The target was the Toprim domain of the 65 kDa protein from Zymomonas mobilis subsp. mobilis.

Target sequence: YDLYIAESAIDAISVVGFLSPEKIKAGVKLLSTSGVRTSLTKTLRKIVEKASSVHIAYDWDAVGQRAASLLVGAIKAAFPTKKVENWLPP

Starting antibody Fv, with its heavy chain (HC) and light chain (LC) each numbered sequentially: VH: QVQLVQSGAEVKKPGASVKVSCKASGYDFEEYEMHWVRQAPGQGLEWMGYIFPDYGITKYNEKFKGKATMTSDTSASTAYMELSSLRSDDTAVYYCARTGRKTFAMEYWGQGTTVTVSS VL: DIVMTQSPSTLSASVGDRVTITCKASQSIKTLLAWYQQKPGKAPKLLISDASNLQSGVPSRFSGSGSGTEFTLTISSLQPDDFATYFCQQAMLDPPTFGQGTKLEIK

Modelled complex:
Amino acid sequence: YDLYIAESAIDAISVVGFLSPEKIKAGVKLLSTSGVRTSLTKTLRKIVEKASSVHIAYDWDAVGQRAASLLVGAIKAAFPTKKVENWLPP
Amino acid sequence: QVQLVQSGAEVKKPGASVKVSCKASGYDFEEYEMHWVRQAPGQGLEWMGYIFPDYGITKYNEKFKGKATMTSDTSASTAYMELSSLRSDDTAVYYCARTGRKTFAMEYWGQGTTVTVSS
Amino acid sequence: DIVMTQSPSTLSASVGDRVTITCKASQSIKTLLAWYQQKPGKAPKLLISDASNLQSGVPSRFSGSGSGTEFTLTISSLQPDDFATYFCQQAMLDPPTFGQGTKLEIK
Repeated sequence: YDLYIAESAIDAISVVGFLSPEKIKAGVKLLSTSGVRTSLTKTLRKIVEKASSVHIAYDWDAVGQRAASLLVGAIKAAFPTKKVENWLPP
Repeated sequence: QVQLVQSGAEVKKPGASVKVSCKASGYDFEEYEMHWVRQAPGQGLEWMGYIFPDYGITKYNEKFKGKATMTSDTSASTAYMELSSLRSDDTAVYYCARTGRKTFAMEYWGQGTTVTVSS
Repeated sequence: DIVMTQSPSTLSASVGDRVTITCKASQSIKTLLAWYQQKPGKAPKLLISDASNLQSGVPSRFSGSGSGTEFTLTISSLQPDDFATYFCQQAMLDPPTFGQGTKLEIK
């Protein structure tokens, strides 16, 4: 599945509005970290491991963007071949 | 309520080591990094590094690599910092601190542990 | 490393005064700046995060402003409890770095 990680459940739901029905059918998983997260927990690691791609959809403010950068780095360190991006809505 | 309670003051001779503890309560200990910050007498604050207890992942300020070793005991909700090969300029107050979920600022601090290195 | 420079190093003021402390970063830190208060023998206390966000339980006479490389902490009407040392801290890059401190003293 394609994993999208947002700061809140509302932000995660908003991501769905930017995805095609075809992409949603192909497999999308939405996750809220209830704020920002910069490290992989055991639970988050298991979810990321199963994902074919990971999209960090944190807020485009200073806090959100620093957190996104750190989390991308943490995921790449744990899974060097994983497709990971700081996701920008179209 | 988040609380960080540190071990008591230590007096050591040069060349010894010391291990400072920081017991956390009021939150899920595995979910957050525990940071360590030092303050030499009459001086400012220096970030030493952190440990992420969930996986035991550490990051050190380059200045303290080889000096400090950060560990944790998840079952005791306790973080540790060991200082090796103590010198007189290691005399300082050592704080543990935790950031907030929505900030990169240190919202919660331990009371500090004074380490004195003298002959 | 990002160097944080505070001014002034020492500030003498009277109760009721408006005081301003400045913090300069050696490169842009956007809004990723925190302010701390520290009293002798005590741990630092977070006052302001993200340049301007007042922490819960901090009196409204404290305010922060700035972005990029220049930041200010303002106390609008100084109270006896406010005599302390103040530190800024950048949270943009590791290692997080602190300003050298500003000691606020009674005049």

All structures and binding effects described here were computed, not measured.

## Step 1: LC M92T

LC M92, in CDR-L3, hydrogen-bonded to target R66 through its backbone. Applied to the starting design, M92T was predicted to be detrimental to binding. The variant could not be placed reliably on the target, so the cause was unclear, although a β-branched threonine may have disturbed the loop's backbone. The start remained the baseline, the best design so far.

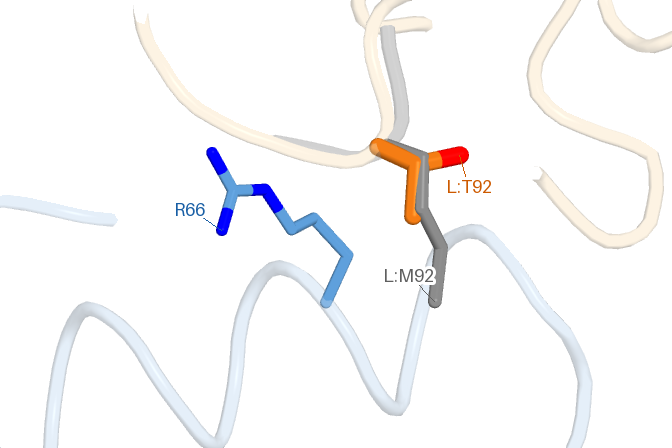
LC M92T beside target R66, with the old side chain gray, the new one orange and the target's residues blue. Dashes in these pictures mark polar contacts in a single prediction; a bond that most other predictions lack is treated as absent in the text.

## Step 2: HC K102F

HC K102, in CDR-H3, rested against G35 in a target loop. In silico, K102F lowered affinity, and it was dropped. No dependable binding geometry emerged, but the result hinted that this site disfavored a bulky ring or needed the positive charge.

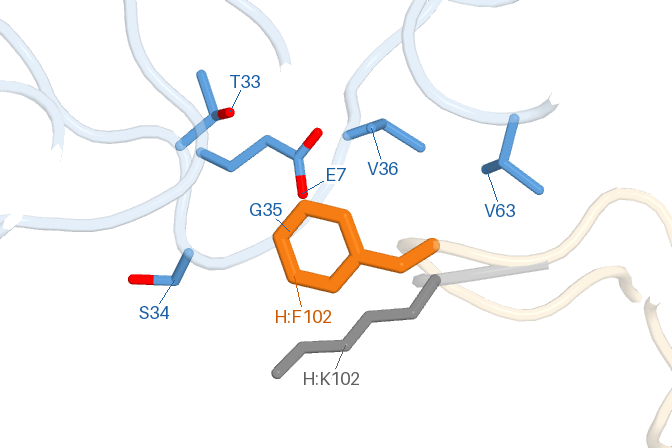
HC K102F, overlaid on the baseline's pose, near target E7, G35 and V63.

## Step 3: HC K102R

The same lysine, lying against target G35, next became arginine. With this substitution, the binder was predicted to bind far more strongly. HC R102 formed salt bridges with target E7, D59 and D61 and packed against E7 and V63. Its broad guanidinium group probably engaged this acidic cluster in a way lysine could not. Neighboring HC R101 lost both a hydrogen bond to the target T33 backbone and an unfavorable approach to target R37. K102R entered the baseline.

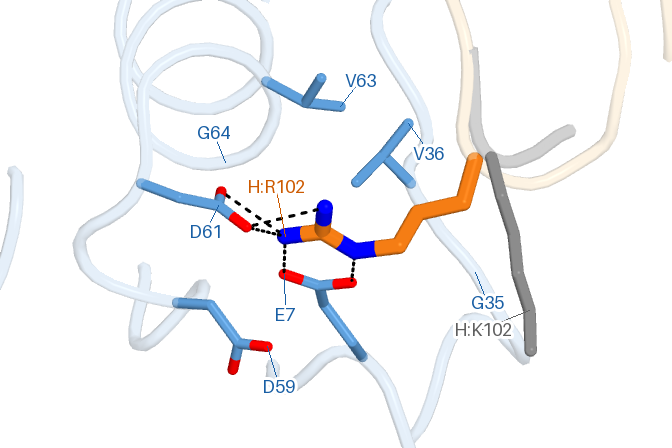
HC K102R among target E7, G35, D59, D61 and V63.

## Step 4: LC L32E

LC L32, in CDR-L1, lay against A62, V63 and R66 on a target helix. The predicted outcome of L32E was a large loss of affinity, and leucine stayed. The modelled complex was too uncertain to interpret, but burying a carboxylate against nonpolar side chains was probably costly, even with an arginine nearby.

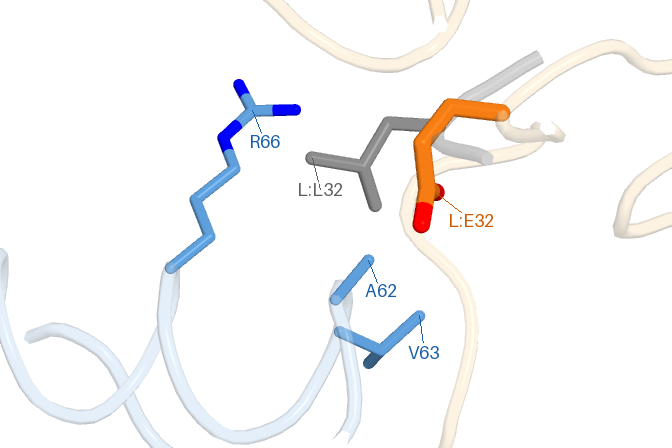
LC L32E beside target A62, V63 and R66.

## Step 5: LC L32K

Lysine then replaced the same leucine over target A62, V63 and R66. Modelling suggested that L32K greatly hindered recognition, so the baseline stood. Again there was no trustworthy structure. With both charges faring badly, the position appeared to need hydrophobic packing.

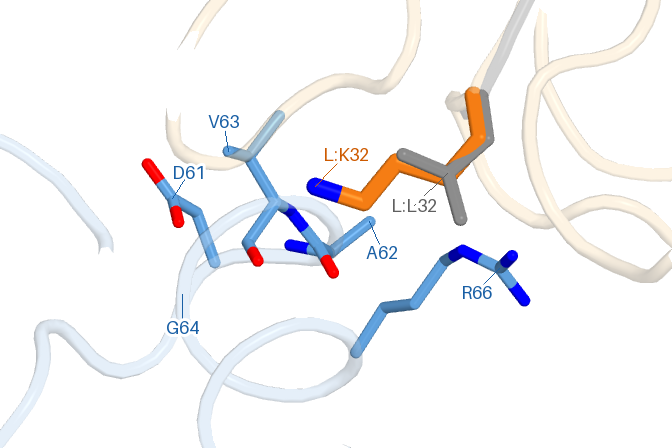
LC L32K, overlaid on the baseline's pose, near target A62, V63 and R66.

## Step 6: HC R102N

HC R102 bridged target E7, D59 and D61 and touched V63. R102N was predicted to harm binding and was not kept. Asparagine hydrogen-bonded to the target V36 backbone, while HC Y55 and R101 picked up contacts. These gains apparently could not replace the salt bridges, which a short, neutral side chain cannot make.

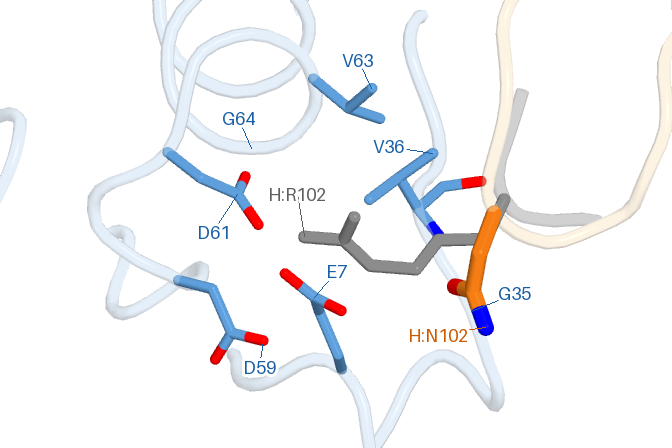
HC R102N with target E7, V36, D59 and D61.

## Step 7: HC D54W

HC D54, in CDR-H2, touched target T41 and K42, making a salt bridge to K42 and a hydrogen bond to its backbone. In silico, D54W reduced affinity, so aspartate remained. Tryptophan kept only the packing against target K42. HC Y55 lost contact with that lysine, although HC R101 gained one with target S34. Trading polar interactions for bulk was the likely cost.

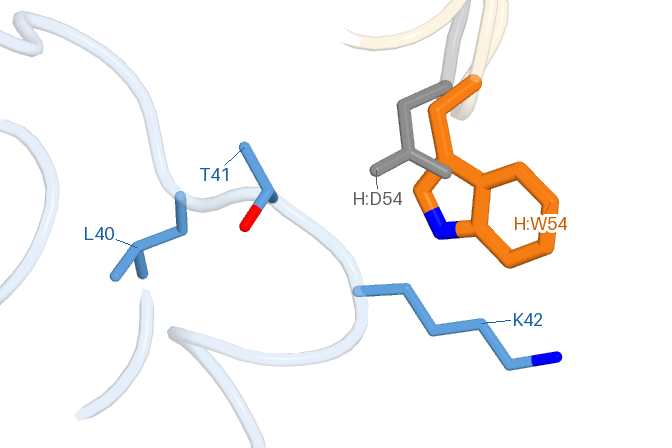
HC D54W beside target L40, T41 and K42.

## Step 8: LC D50I

LC D50, in CDR-L2, contacted target V63 and sat near the like-charged target D61. With D50I, the binder was expected to bind less strongly, and the baseline held. Isoleucine kept the V63 contact and removed the repulsion, but two salt bridges vanished: HC R102 to target D59, and HC D54 to target K42. The aspartate may have helped position HC R102, a reminder that an awkward-looking charge can have other roles.

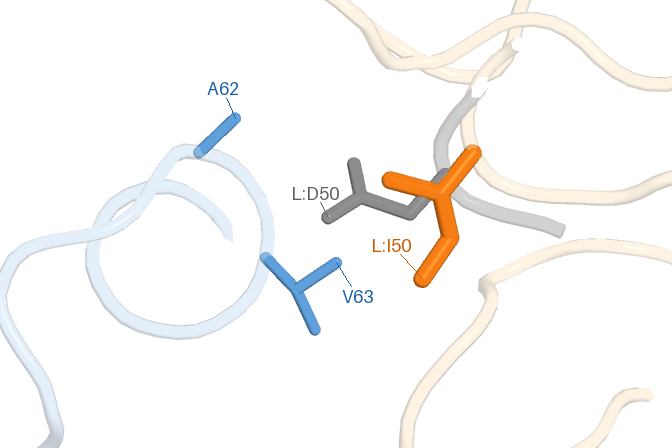
LC D50I beside target A62 and V63.

## Step 9: HC F104E

HC F104, in CDR-H3, nestled among target T38, V63, R66, A67 and L70. For F104E, the prediction was a large loss of affinity, and it was discarded. No reliable arrangement of the complex was found. Glutamate would probably have shed water on this largely nonpolar patch with little compensation.

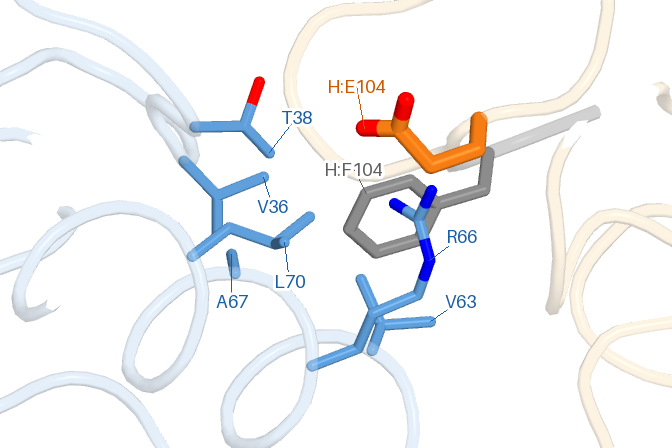
HC F104E among target T38, V63, R66, A67 and L70.

## Step 10: HC F52V

HC F52, in CDR-H2, lay along target loop residues S39, L40 and T41. Modelling suggested that F52V enhanced recognition. Valine touched only T41, but the surrounding contacts shifted. HC E30 gained packing and a salt bridge with target K42, and HC E31 exchanged its backbone hydrogen bond to target R37 for a hydrogen bond to T41. HC D54 lost its contact with target T41 and its bond to the K42 backbone. The smaller side chain may have let CDR-H1 settle more favorably. F52V joined K102R in the baseline.

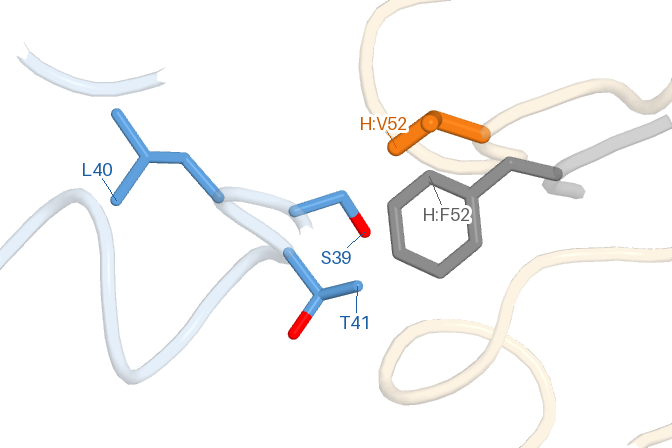
HC F52V beside target S39, L40 and T41.

## Step 11: HC F104L

The phenylalanine covering target T38, V63, R66, A67 and L70 now became leucine. F104L was predicted to benefit binding and was carried forward. Leucine retained only the V63 and R66 contacts, while HC R102 gained packing against target V36. Unlike glutamate, it preserved hydrophobic character, and its smaller size may have eased the loop's fit.

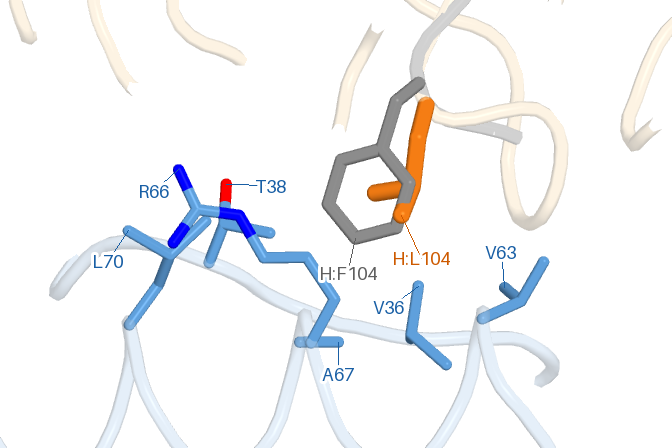
HC F104L among target V36, V63, R66 and L70.

## Step 12: LC L93F

LC L93, in CDR-L3, only grazed target R66. In silico, L93F left affinity about the same, and it was not adopted. Phenylalanine was just as peripheral, which probably explained the result. LC K30 lost its contact with target A62 at no evident cost.

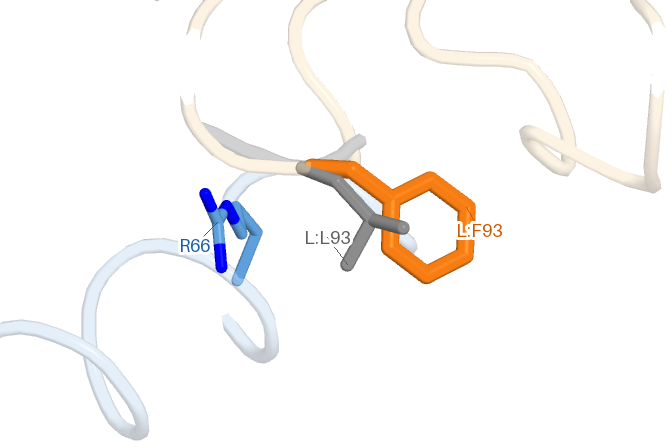
LC L93F near target R66.

## Step 13: HC R101N

HC R101, in CDR-H3, touched target S34, hydrogen-bonded to its backbone and shared a backbone-to-backbone bond with target V36. It also sat near the positive target R37. With R101N, the binder was expected to bind about as strongly, so the baseline was unchanged. Asparagine kept only the V36 bond, and HC Y32 gained contact with target R37. Relief of repulsion may have offset the lost contacts.

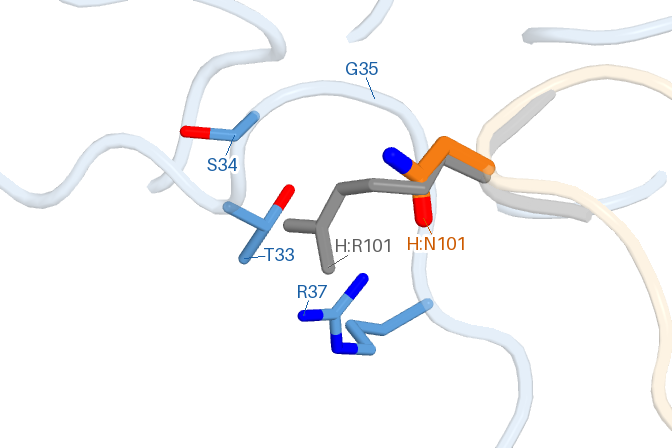
HC R101N beside target T33, S34, G35 and R37.

## Step 14: HC R101S

Serine replaced the same arginine beside target S34, V36 and R37. The predicted outcome was essentially no change in affinity, and arginine stayed. Once more only the bond to target V36 survived, suggesting that the main chain mattered more here than the side chain.

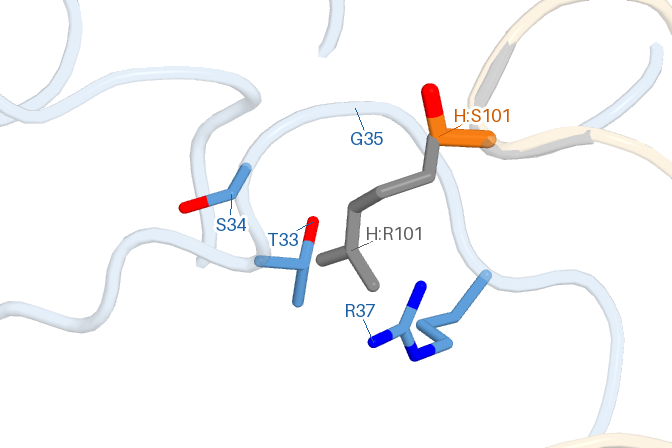
HC R101S beside target T33, S34, G35 and R37.

## Step 15: HC E31Y

HC E31, in CDR-H1, hydrogen-bonded to target T41 and to both the side chain and backbone of T43, against which it also packed. Modelling suggested that E31Y hindered recognition, and it was set aside. The tyrosine residue instead bonded to the target T33 backbone and engaged target R37 through packing and its own backbone. HC E30 lost its hold on target K42. The new contacts probably did not repay the loss of this polar network.

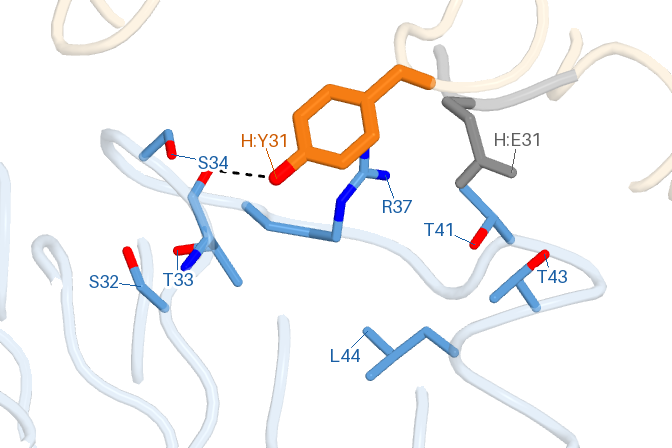
HC E31Y with target T33, R37, T41 and T43.

## Step 16: LC L93Y

Tyrosine replaced LC L93, which made only glancing contact with target R66. L93Y was predicted to be neutral for binding, and leucine was retained. Tyrosine likewise scarcely reached R66, so it presumably had little to add. HC R101 no longer sat close to target R37, with no apparent benefit.

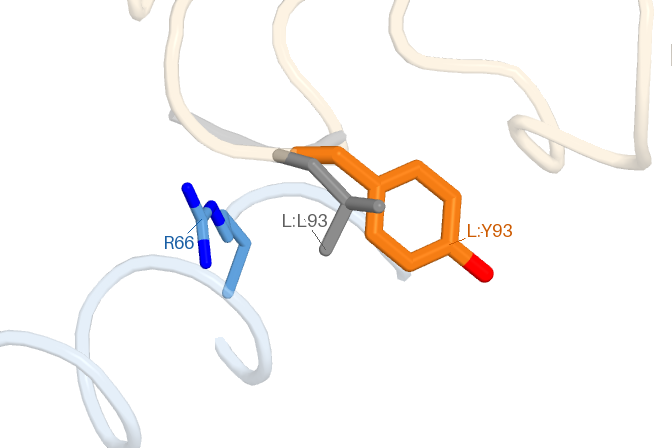
LC L93Y near target R66.

## The resulting design

The best design carried HC F52V/K102R/F104L. It was predicted to bind far better than the start, and its interface was modelled with confidence.

Final sequence: VH: QVQLVQSGAEVKKPGASVKVSCKASGYDFEEYEMHWVRQAPGQGLEWMGYIVPDYGITKYNEKFKGKATMTSDTSASTAYMELSSLRSDDTAVYYCARTGRRTLAMEYWGQGTTVTVSS VL: DIVMTQSPSTLSASVGDRVTITCKASQSIKTLLAWYQQKPGKAPKLLISDASNLQSGVPSRFSGSGSGTEFTLTISSLQPDDFATYFCQQAMLDPPTFGQGTKLEIK

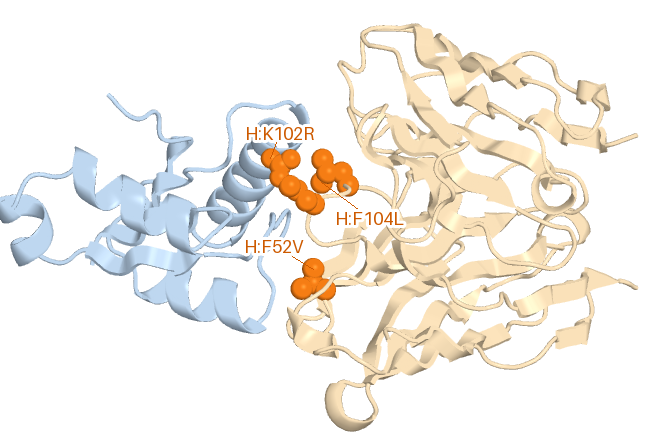
The whole final complex, with the target pale blue, the binder pale orange and the side chains of HC F52V/K102R/F104L as orange spheres.

The predictions favored, above all, arginine at HC 102, reaching the target's acidic E7, D59 and D61. Lysine, asparagine and phenylalanine were all poorer choices. On the target helix carrying A62, V63 and R66, they favored leucines at LC 32 and HC 104, with R66 also held by LC D94 and the backbones of LC A91 and M92. Either charge at LC 32, or glutamate at HC 104, brought the largest predicted losses.

Along target residues T38 to R45, the favored design offered acidic and hydrogen-bonding side chains at HC E30, E31, E33, D54 and Y55, with a compact valine at HC 52. The predictions argued against the aromatic residues tried at HC 31, 52 and 54, and against LC D50I and M92T. HC 101 and LC 93 tolerated the substitutions tried, but offered no predicted gain.